# A nanobody against a DUF2917 domain-containing protein

Our target is a DUF2917 domain-containing protein from Verrucomicrobiaceae.

Target sequence: MQIFLNRRAVASLDLTGGDRLRLTTADGAAWVTIEGSPDDSILTSSSSLEFAGPGRLVIEALESDMIVQAGSLQKRIHEPLLLVTH

Starting nanobody, numbered sequentially: EVQLVESGGGLVQPGGSLRLSCAASGVTFRITSMGWFRQAPGKGREFVATHSRLNGEGRTNYADSVKGRFTISRDNAGNSVYLQMNSLRAEDTAVYYCLFATKDPTDYSKPAQYWGQGTQVTVSS

Co-folded model of the target and the binder:
Amino acid sequence: MQIFLNRRAVASLDLTGGDRLRLTTADGAAWVTIEGSPDDSILTSSSSLEFAGPGRLVIEALESDMIVQAGSLQKRIHEPLLLVTH
Amino acid sequence: EVQLVESGGGLVQPGGSLRLSCAASGVTFRITSMGWFRQAPGKGREFVATHSRLNGEGRTNYADSVKGRFTISRDNAGNSVYLQMNSLRAEDTAVYYCLFATKDPTDYSKPAQYWGQGTQVTVSS
């Protein structure tokens, strides 16, 4: 799925157990965290990030509008719930 | 109120070194990531380096253009982040901005990012 984020916008994806997700972007940078975890990463065009559920994945665009590609690494019955806040 | 104070910029010859510093005050939550971005004249702000946590340990990421030349480090006691820049090149000329990304532990839907005012780095012969 494609997630369009305005500069400094926040999106969240609710992952279930067995969910595996890969994030990529062609441009810009995003701060990526999982709720309840101290771990974080920065998504840029020079990296891809993989996450496993369960948990709420939070994606915050930093200094530019950007498009984040979120691809499931496993077949799913339904997509994660997406919320975008500006 | 979170405030960031950057220092260490200046004019340096190609091949020289600089050390940037950024100190945060007014932080009331656990800091999850600190970093450096830069903006050259006529360009957008680009990622340089970040220090984040993975499994309670520090994790560093670098832009490809600075790998092997720049080193990010962090002083947890002082809420400070540093960028050691070695083997500087003309293309490193930019305003360098420090980033603090932090979370309210009671509301993870409200991540917050704070930015410094910038410090100029000029690499010229």

Every structure and effect here is computed rather than measured, and real binding may differ.

## 1. p.Pro111Arg/p.Gln113Lys

We begin in the nanobody's CDR3. Pro111 rests against target Val10, Trp31 and Glu60, while Gln113 touches Arg8 and Leu62 and hydrogen-bonds to Glu60 and the Ala61 backbone.

The way I see it, this pair is a large predicted gain for binding. Both new side chains touch target Trp31 and form salt bridges with Glu60, so complementary charge probably helps. This variant becomes our template, the design we mutate next.

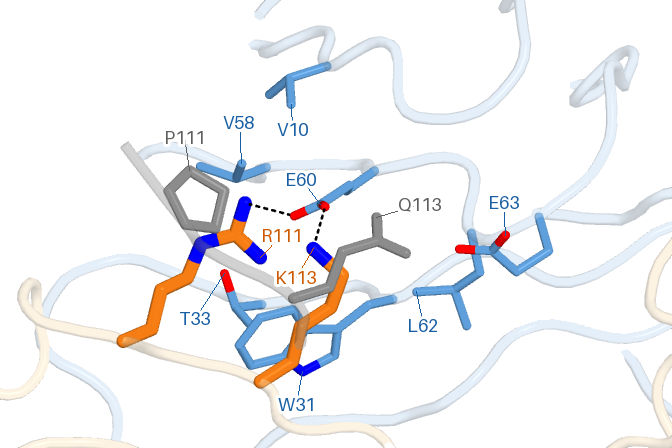
Here is p.Pro111Arg/p.Gln113Lys near target Trp31 and Glu60, with old side chains gray, new ones orange and target residues blue. Here and below, any dashes link polar atoms that lie close in one sampled model; the description keeps to bonds found in a majority of the models.

## 2. p.Arg30Phe

In CDR1, Arg30 only grazes target Pro38.

The predicted consequence of p.Arg30Phe is that binding worsens. Phenylalanine finds no steady partner, and a positive charge may better suit this loop near the target's acidic stretch. We keep arginine.

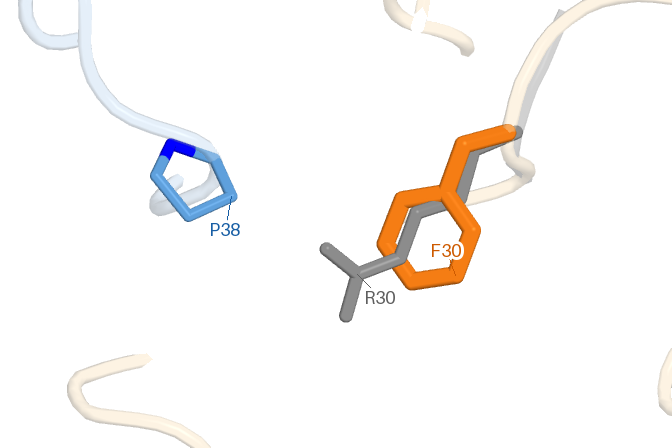
We see p.Arg30Phe with target Pro38.

## 3. p.Thr106Arg/p.Lys113Gln

In CDR3, Thr106 has no lasting contact, whereas Lys113 touches target Trp31 and Leu62 and pairs with Glu60.

Now, when it comes to these mutations, predicted binding gets worse. Arg106 engages nothing steadily, and Gln113 offers target Glu60 only a hydrogen bond. I suspect the lost salt bridge, though neither mutation is isolated. The template stays.

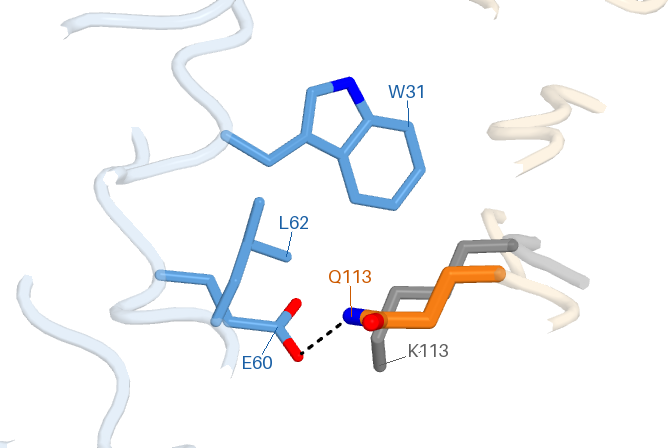
This is p.Lys113Gln beside target Trp31, Glu60 and Leu62.

## 4. p.Thr50Asp/p.Leu99Asp

Thr50 in CDR2 leans on target Ile42, and Leu99 in CDR3 brushes Ile42 and Leu62.

I read this pair as a large loss for predicted binding. No reliable docking arrangement emerges. Burying carboxylates against hydrophobic residues is probably costly, and we drop both.

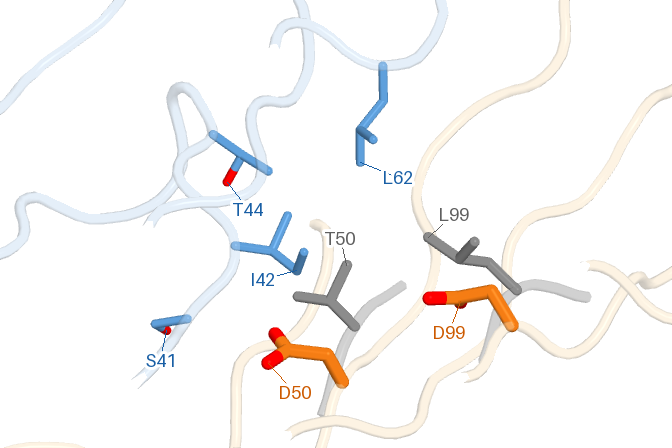
Here p.Thr50Asp/p.Leu99Asp appears with target Ile42, Thr44 and Leu62.

## 5. p.Ser33Lys/p.Leu99Ile

Ser33 in CDR1 hydrogen-bonds to target Asp40 and touches Ile42, which Leu99 also skims.

For this pair, the prediction is that binding worsens sharply. The nanobody cannot be placed with confidence. Lysine may be too long for serine's space, or isoleucine's branching may fit poorly. Neither is retained.

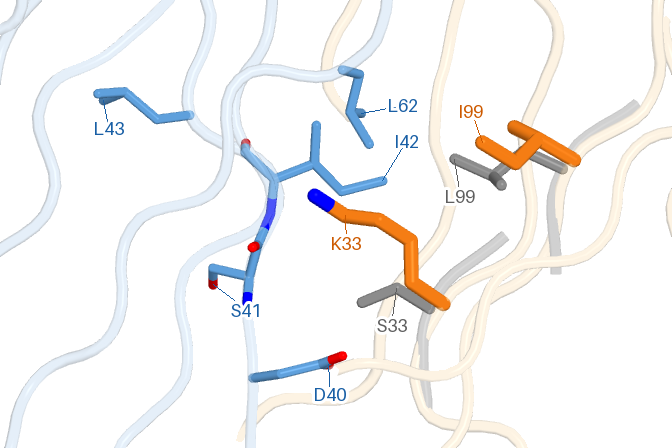
Laid onto the template's pose, p.Ser33Lys/p.Leu99Ile appears near target Asp40, Ile42 and Leu62.

## 6. p.Ser52Asn/p.Asn55Tyr

In CDR2, Ser52 sits against target Ser41, and Asn55 hydrogen-bonds through its backbone to Asp39.

When it comes to these two, predicted binding stays about where it was. Asn52 and Tyr55 add hydrogen bonds to the backbone of target Ile42 and Ala52, respectively, and the Asp39 bond survives. The extra bonds may merely replace bonds to water. We keep the template.

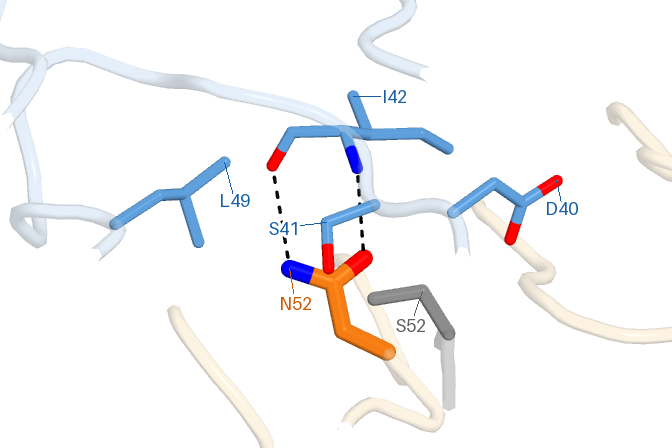
We see p.Ser52Asn near target Ser41 and Ile42.

## 7. p.Arg111Glu

Back in CDR3, Arg111 lies against target Trp31 and pairs with Glu60.

The way I see it, p.Arg111Glu is a predicted loss for binding. Glutamate still touches target Trp31 and hydrogen-bonds to Thr33, but the salt bridge is gone. This single mutation suggests that the positive charge matters, so arginine stays.

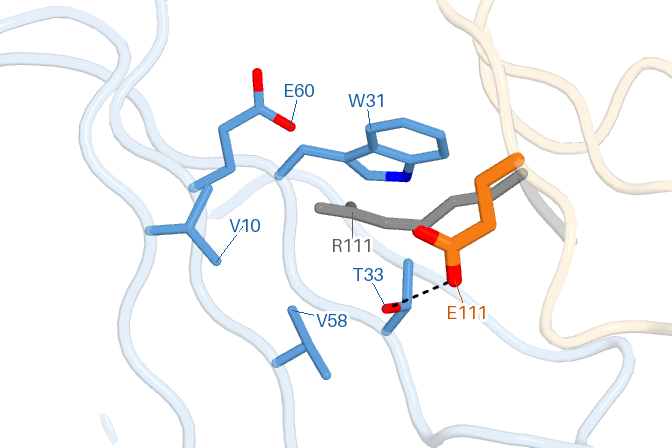
This is p.Arg111Glu among target Trp31, Thr33 and Glu60.

## 8. p.Tyr108Ser/p.Arg111Ser

Tyr108 in CDR3 covers the target loop of Gly36, Ser37 and Pro38, while Arg111 engages Trp31 and Glu60.

With these serines, binding is expected to worsen. Ser108 holds only target Gly36, hydrogen-bonding to its backbone, and Ser111 keeps Trp31 without the salt bridge. Lost surface and lost charge could both contribute. We discard the pair.

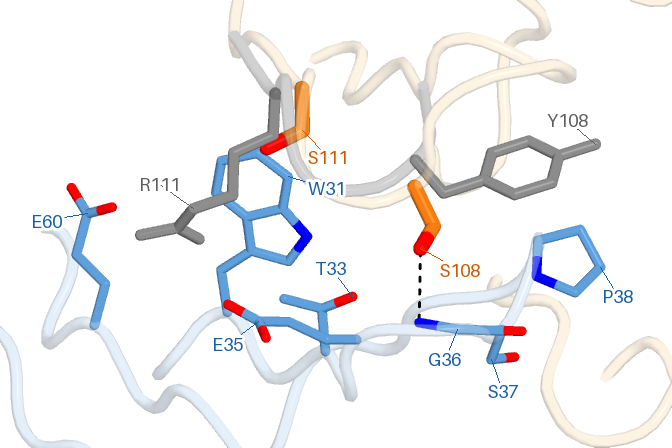
Here is p.Tyr108Ser/p.Arg111Ser with target Trp31, Gly36, Pro38 and Glu60.

## 9. p.Leu54Ile/p.Tyr108Ser

Leu54 in CDR2 skirts target Asp39 to Ser41 and Leu49 to Phe51. Tyr108 lies across Gly36 to Pro38.

Now, for this pair, predicted binding gets worse. Ile54 remains loosely engaged, and Ser108 hardly reaches the target loop. The missing aromatic ring is a plausible cause, although it is never removed alone. The template stands.

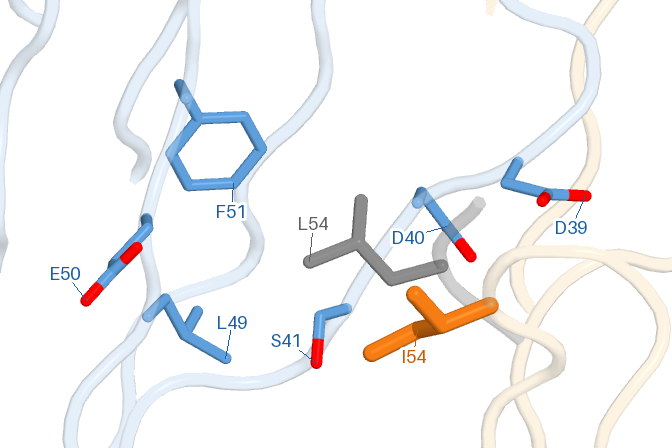
We see p.Leu54Ile near target Asp39, Leu49 and Phe51.

## 10. p.Thr102Met

Thr102 in CDR3 makes only glancing contact with target Trp31.

I read p.Thr102Met as a predicted gain for binding. Methionine's contact is just as faint, so the contacts do not explain the gain. Met102 joins the template.

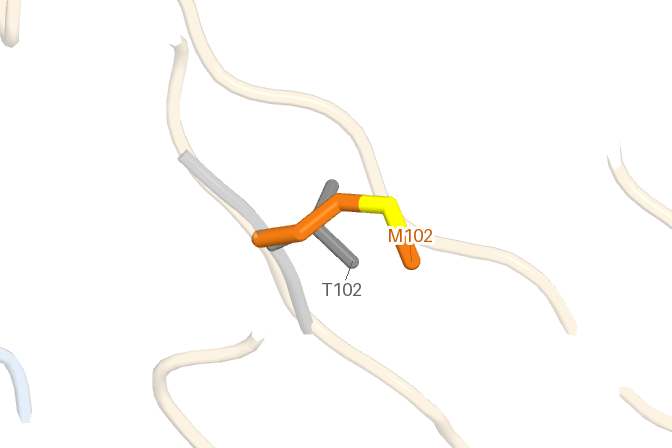
This is p.Thr102Met, with no target residue close enough to draw.

## 11. p.Ala101Leu

Next door, Ala101 rests on target Trp31.

The predicted consequence of p.Ala101Leu is that binding roughly holds. Leucine keeps that contact, while the binder's framework trades partners: Phe37 shifts from target Ala29 to Glu63, and Phe47 picks up Ala29. These changes may cancel out. Alanine stays in the template.

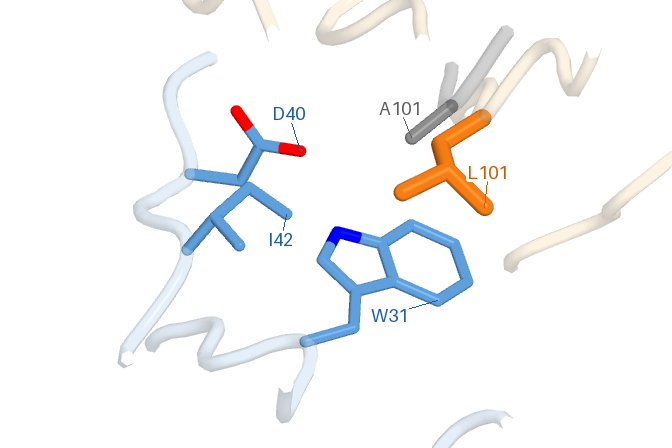
Here p.Ala101Leu appears with target Trp31, Asp40 and Ile42.

## 12. p.Leu54His

In the current template, Leu54 touches target Asp39.

When it comes to p.Leu54His, predicted binding stays about level. Histidine contacts target Leu49 and Phe51 and hydrogen-bonds to Ser41 and the Glu50 backbone. However, binder Asn55 and Arg111 lose hydrogen bonds, perhaps offsetting that. We keep leucine.

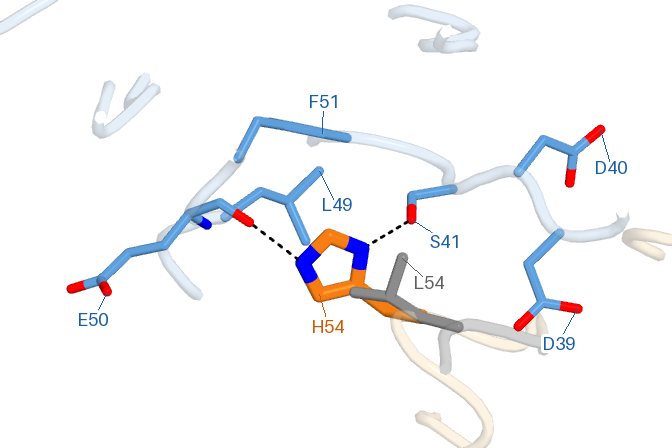
We see p.Leu54His beside target Ser41, Leu49 and Phe51.

## 13. p.Ser52Asn

Ser52 now hydrogen-bonds to the backbone of target Ile42.

The way I see it, p.Ser52Asn alone is a predicted loss for binding. Asparagine keeps the bond and touches target Ser41, so the contacts offer no explanation. Its earlier neutral showing involved Tyr55 and a different template. Serine remains.

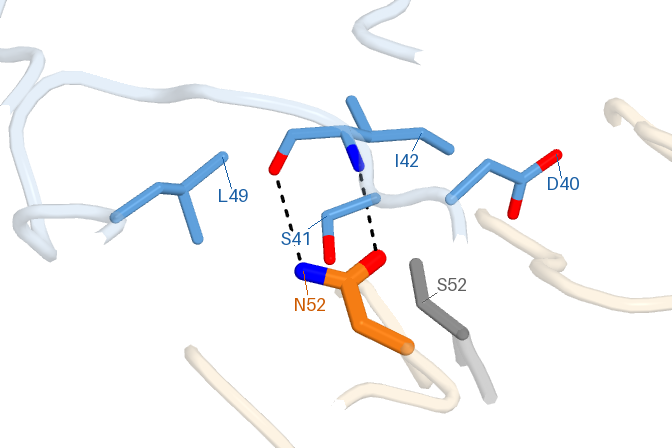
This is p.Ser52Asn with target Asp40, Ser41 and Ile42.

## 14. p.Leu99Asp/p.Lys113Met

Leu99 lies lightly against target Ile42 and Leu62. Lys113 touches Trp31 and Leu62 and pairs with Glu60.

With these mutations, binding is expected to worsen greatly. No dependable pose appears. Placing an acid by hydrophobic residues and removing Glu60's lysine partner could each be responsible. We keep neither.

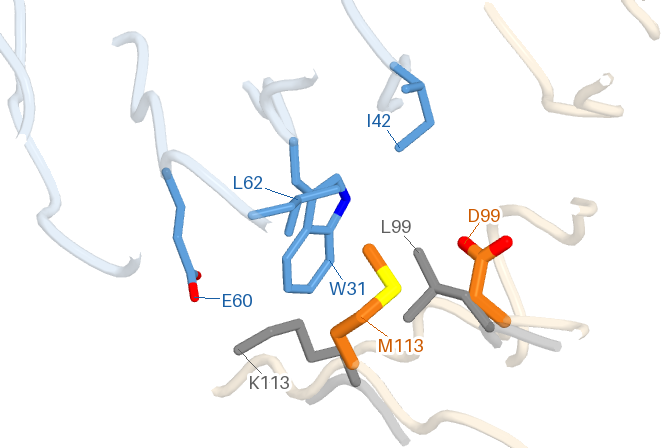
Here is p.Leu99Asp/p.Lys113Met near target Ile42, Glu60 and Leu62.

## 15. p.Arg111Val/p.Ala112Leu

Arg111 now touches target Trp31, hydrogen-bonds to Thr33 and pairs with Glu60. Ala112 just grazes Trp31.

Now, for this pair, predicted binding gets much worse. Val111 retains only Trp31, and Leu112 finds no steady partner. Binder Ala101 and Tyr108 also lose contacts, suggesting a wider disturbance of CDR3. The template is unchanged.

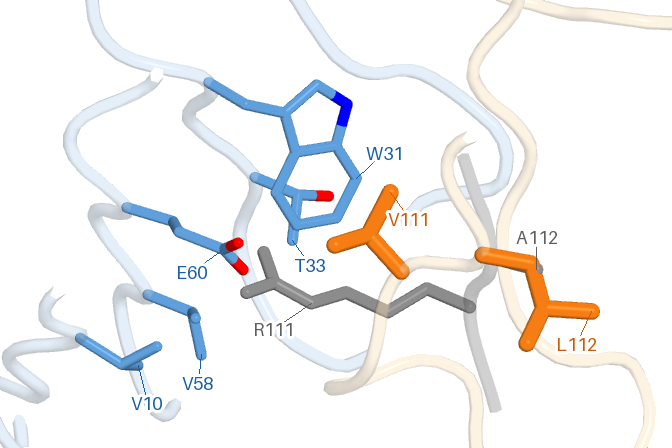
We see p.Arg111Val/p.Ala112Leu with target Trp31, Thr33 and Glu60.

## 16. p.Thr50Gly/p.Ala101Leu

Thr50 presses on target Ile42, and Ala101 on Trp31.

I read this combination as a predicted gain for binding. Gly50 largely lets go of target Ile42, while Leu101 now spans both Trp31 and Ile42. Binder Asn61 replaces Ser52 in bonding to the Ile42 backbone. Since leucine alone changes little, glycine may let the surfaces settle together, although it is never tried alone. Both enter the template.

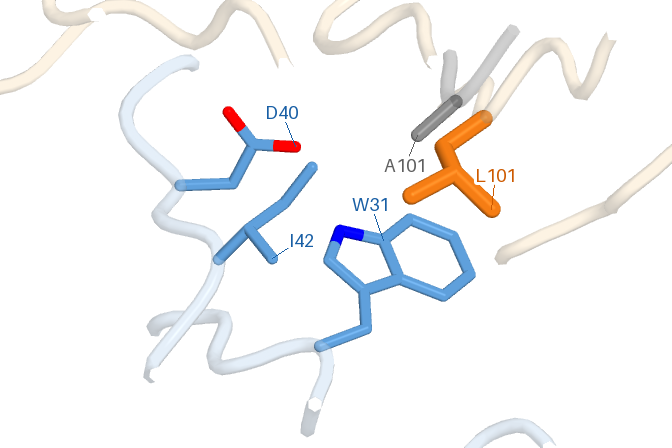
This is p.Ala101Leu near target Trp31 and Ile42.

## 17. p.Met34Phe/p.Asn55Phe

Met34 in CDR1 brushes target Ile42, and the Asn55 backbone bonds to Asp39.

The predicted consequence of these phenylalanines is that binding roughly holds. Phe34 remains marginal, while Phe55 keeps the bond and rests on target Ile34 and Asp39. A backbone bond plausibly tolerates different side chains, as it does with tyrosine. We retain the template.

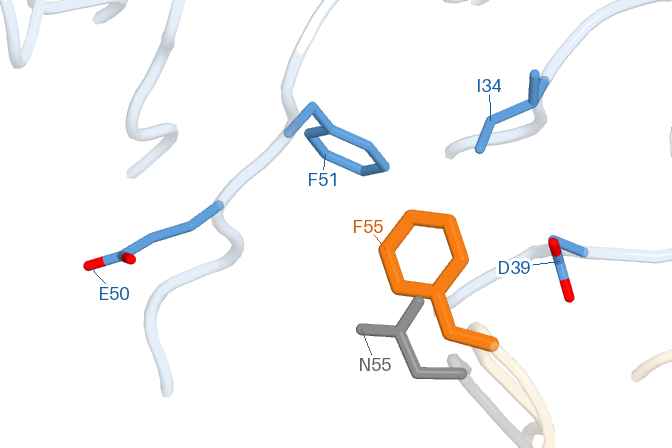
Here p.Asn55Phe appears with target Ile34, Asp39 and Phe51.

## What this target wants

The best design is variant 16, carrying p.Thr50Gly/p.Ala101Leu/p.Thr102Met/p.Pro111Arg/p.Gln113Lys. It is predicted to bind far better than the start, with moderate confidence in its interface.

Final sequence: EVQLVESGGGLVQPGGSLRLSCAASGVTFRITSMGWFRQAPGKGREFVAGHSRLNGEGRTNYADSVKGRFTISRDNAGNSVYLQMNSLRAEDTAVYYCLFLMKDPTDYSKRAKYWGQGTQVTVSS

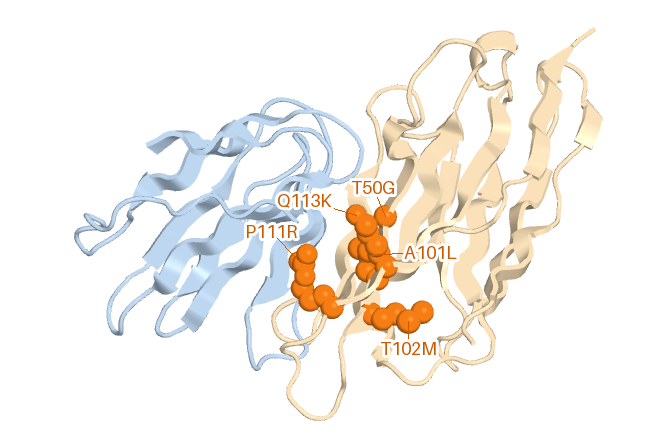
The final complex shows the target in pale blue, the binder in pale orange and the changed side chains as orange spheres.

The predictions favor long, positive side chains at binder positions 111 and 113, facing target Glu60 beside Trp31. They favor Leu101 across target Trp31 and Ile42 when accompanied by Gly50, and Met102 for reasons that remain unclear.

They also favor keeping Arg30 and Tyr108 along the target loop around Pro38, small serines at 33 and 52 near target Asp40 to Ile42, and Leu99 by target Leu62, although several of these are tested only in pairs. The binder's CDR2 backbone holds target Asp39 and Asp40, with some freedom at positions 54 and 55. Framework Phe37, Arg45, Phe47, Asn61 and Trp115 complete the interface but go untested.

On these predictions, avoid acids beside the target's hydrophobic patch, avoid removing the charges facing Glu60, and do not assume that extra contacts mean tighter binding.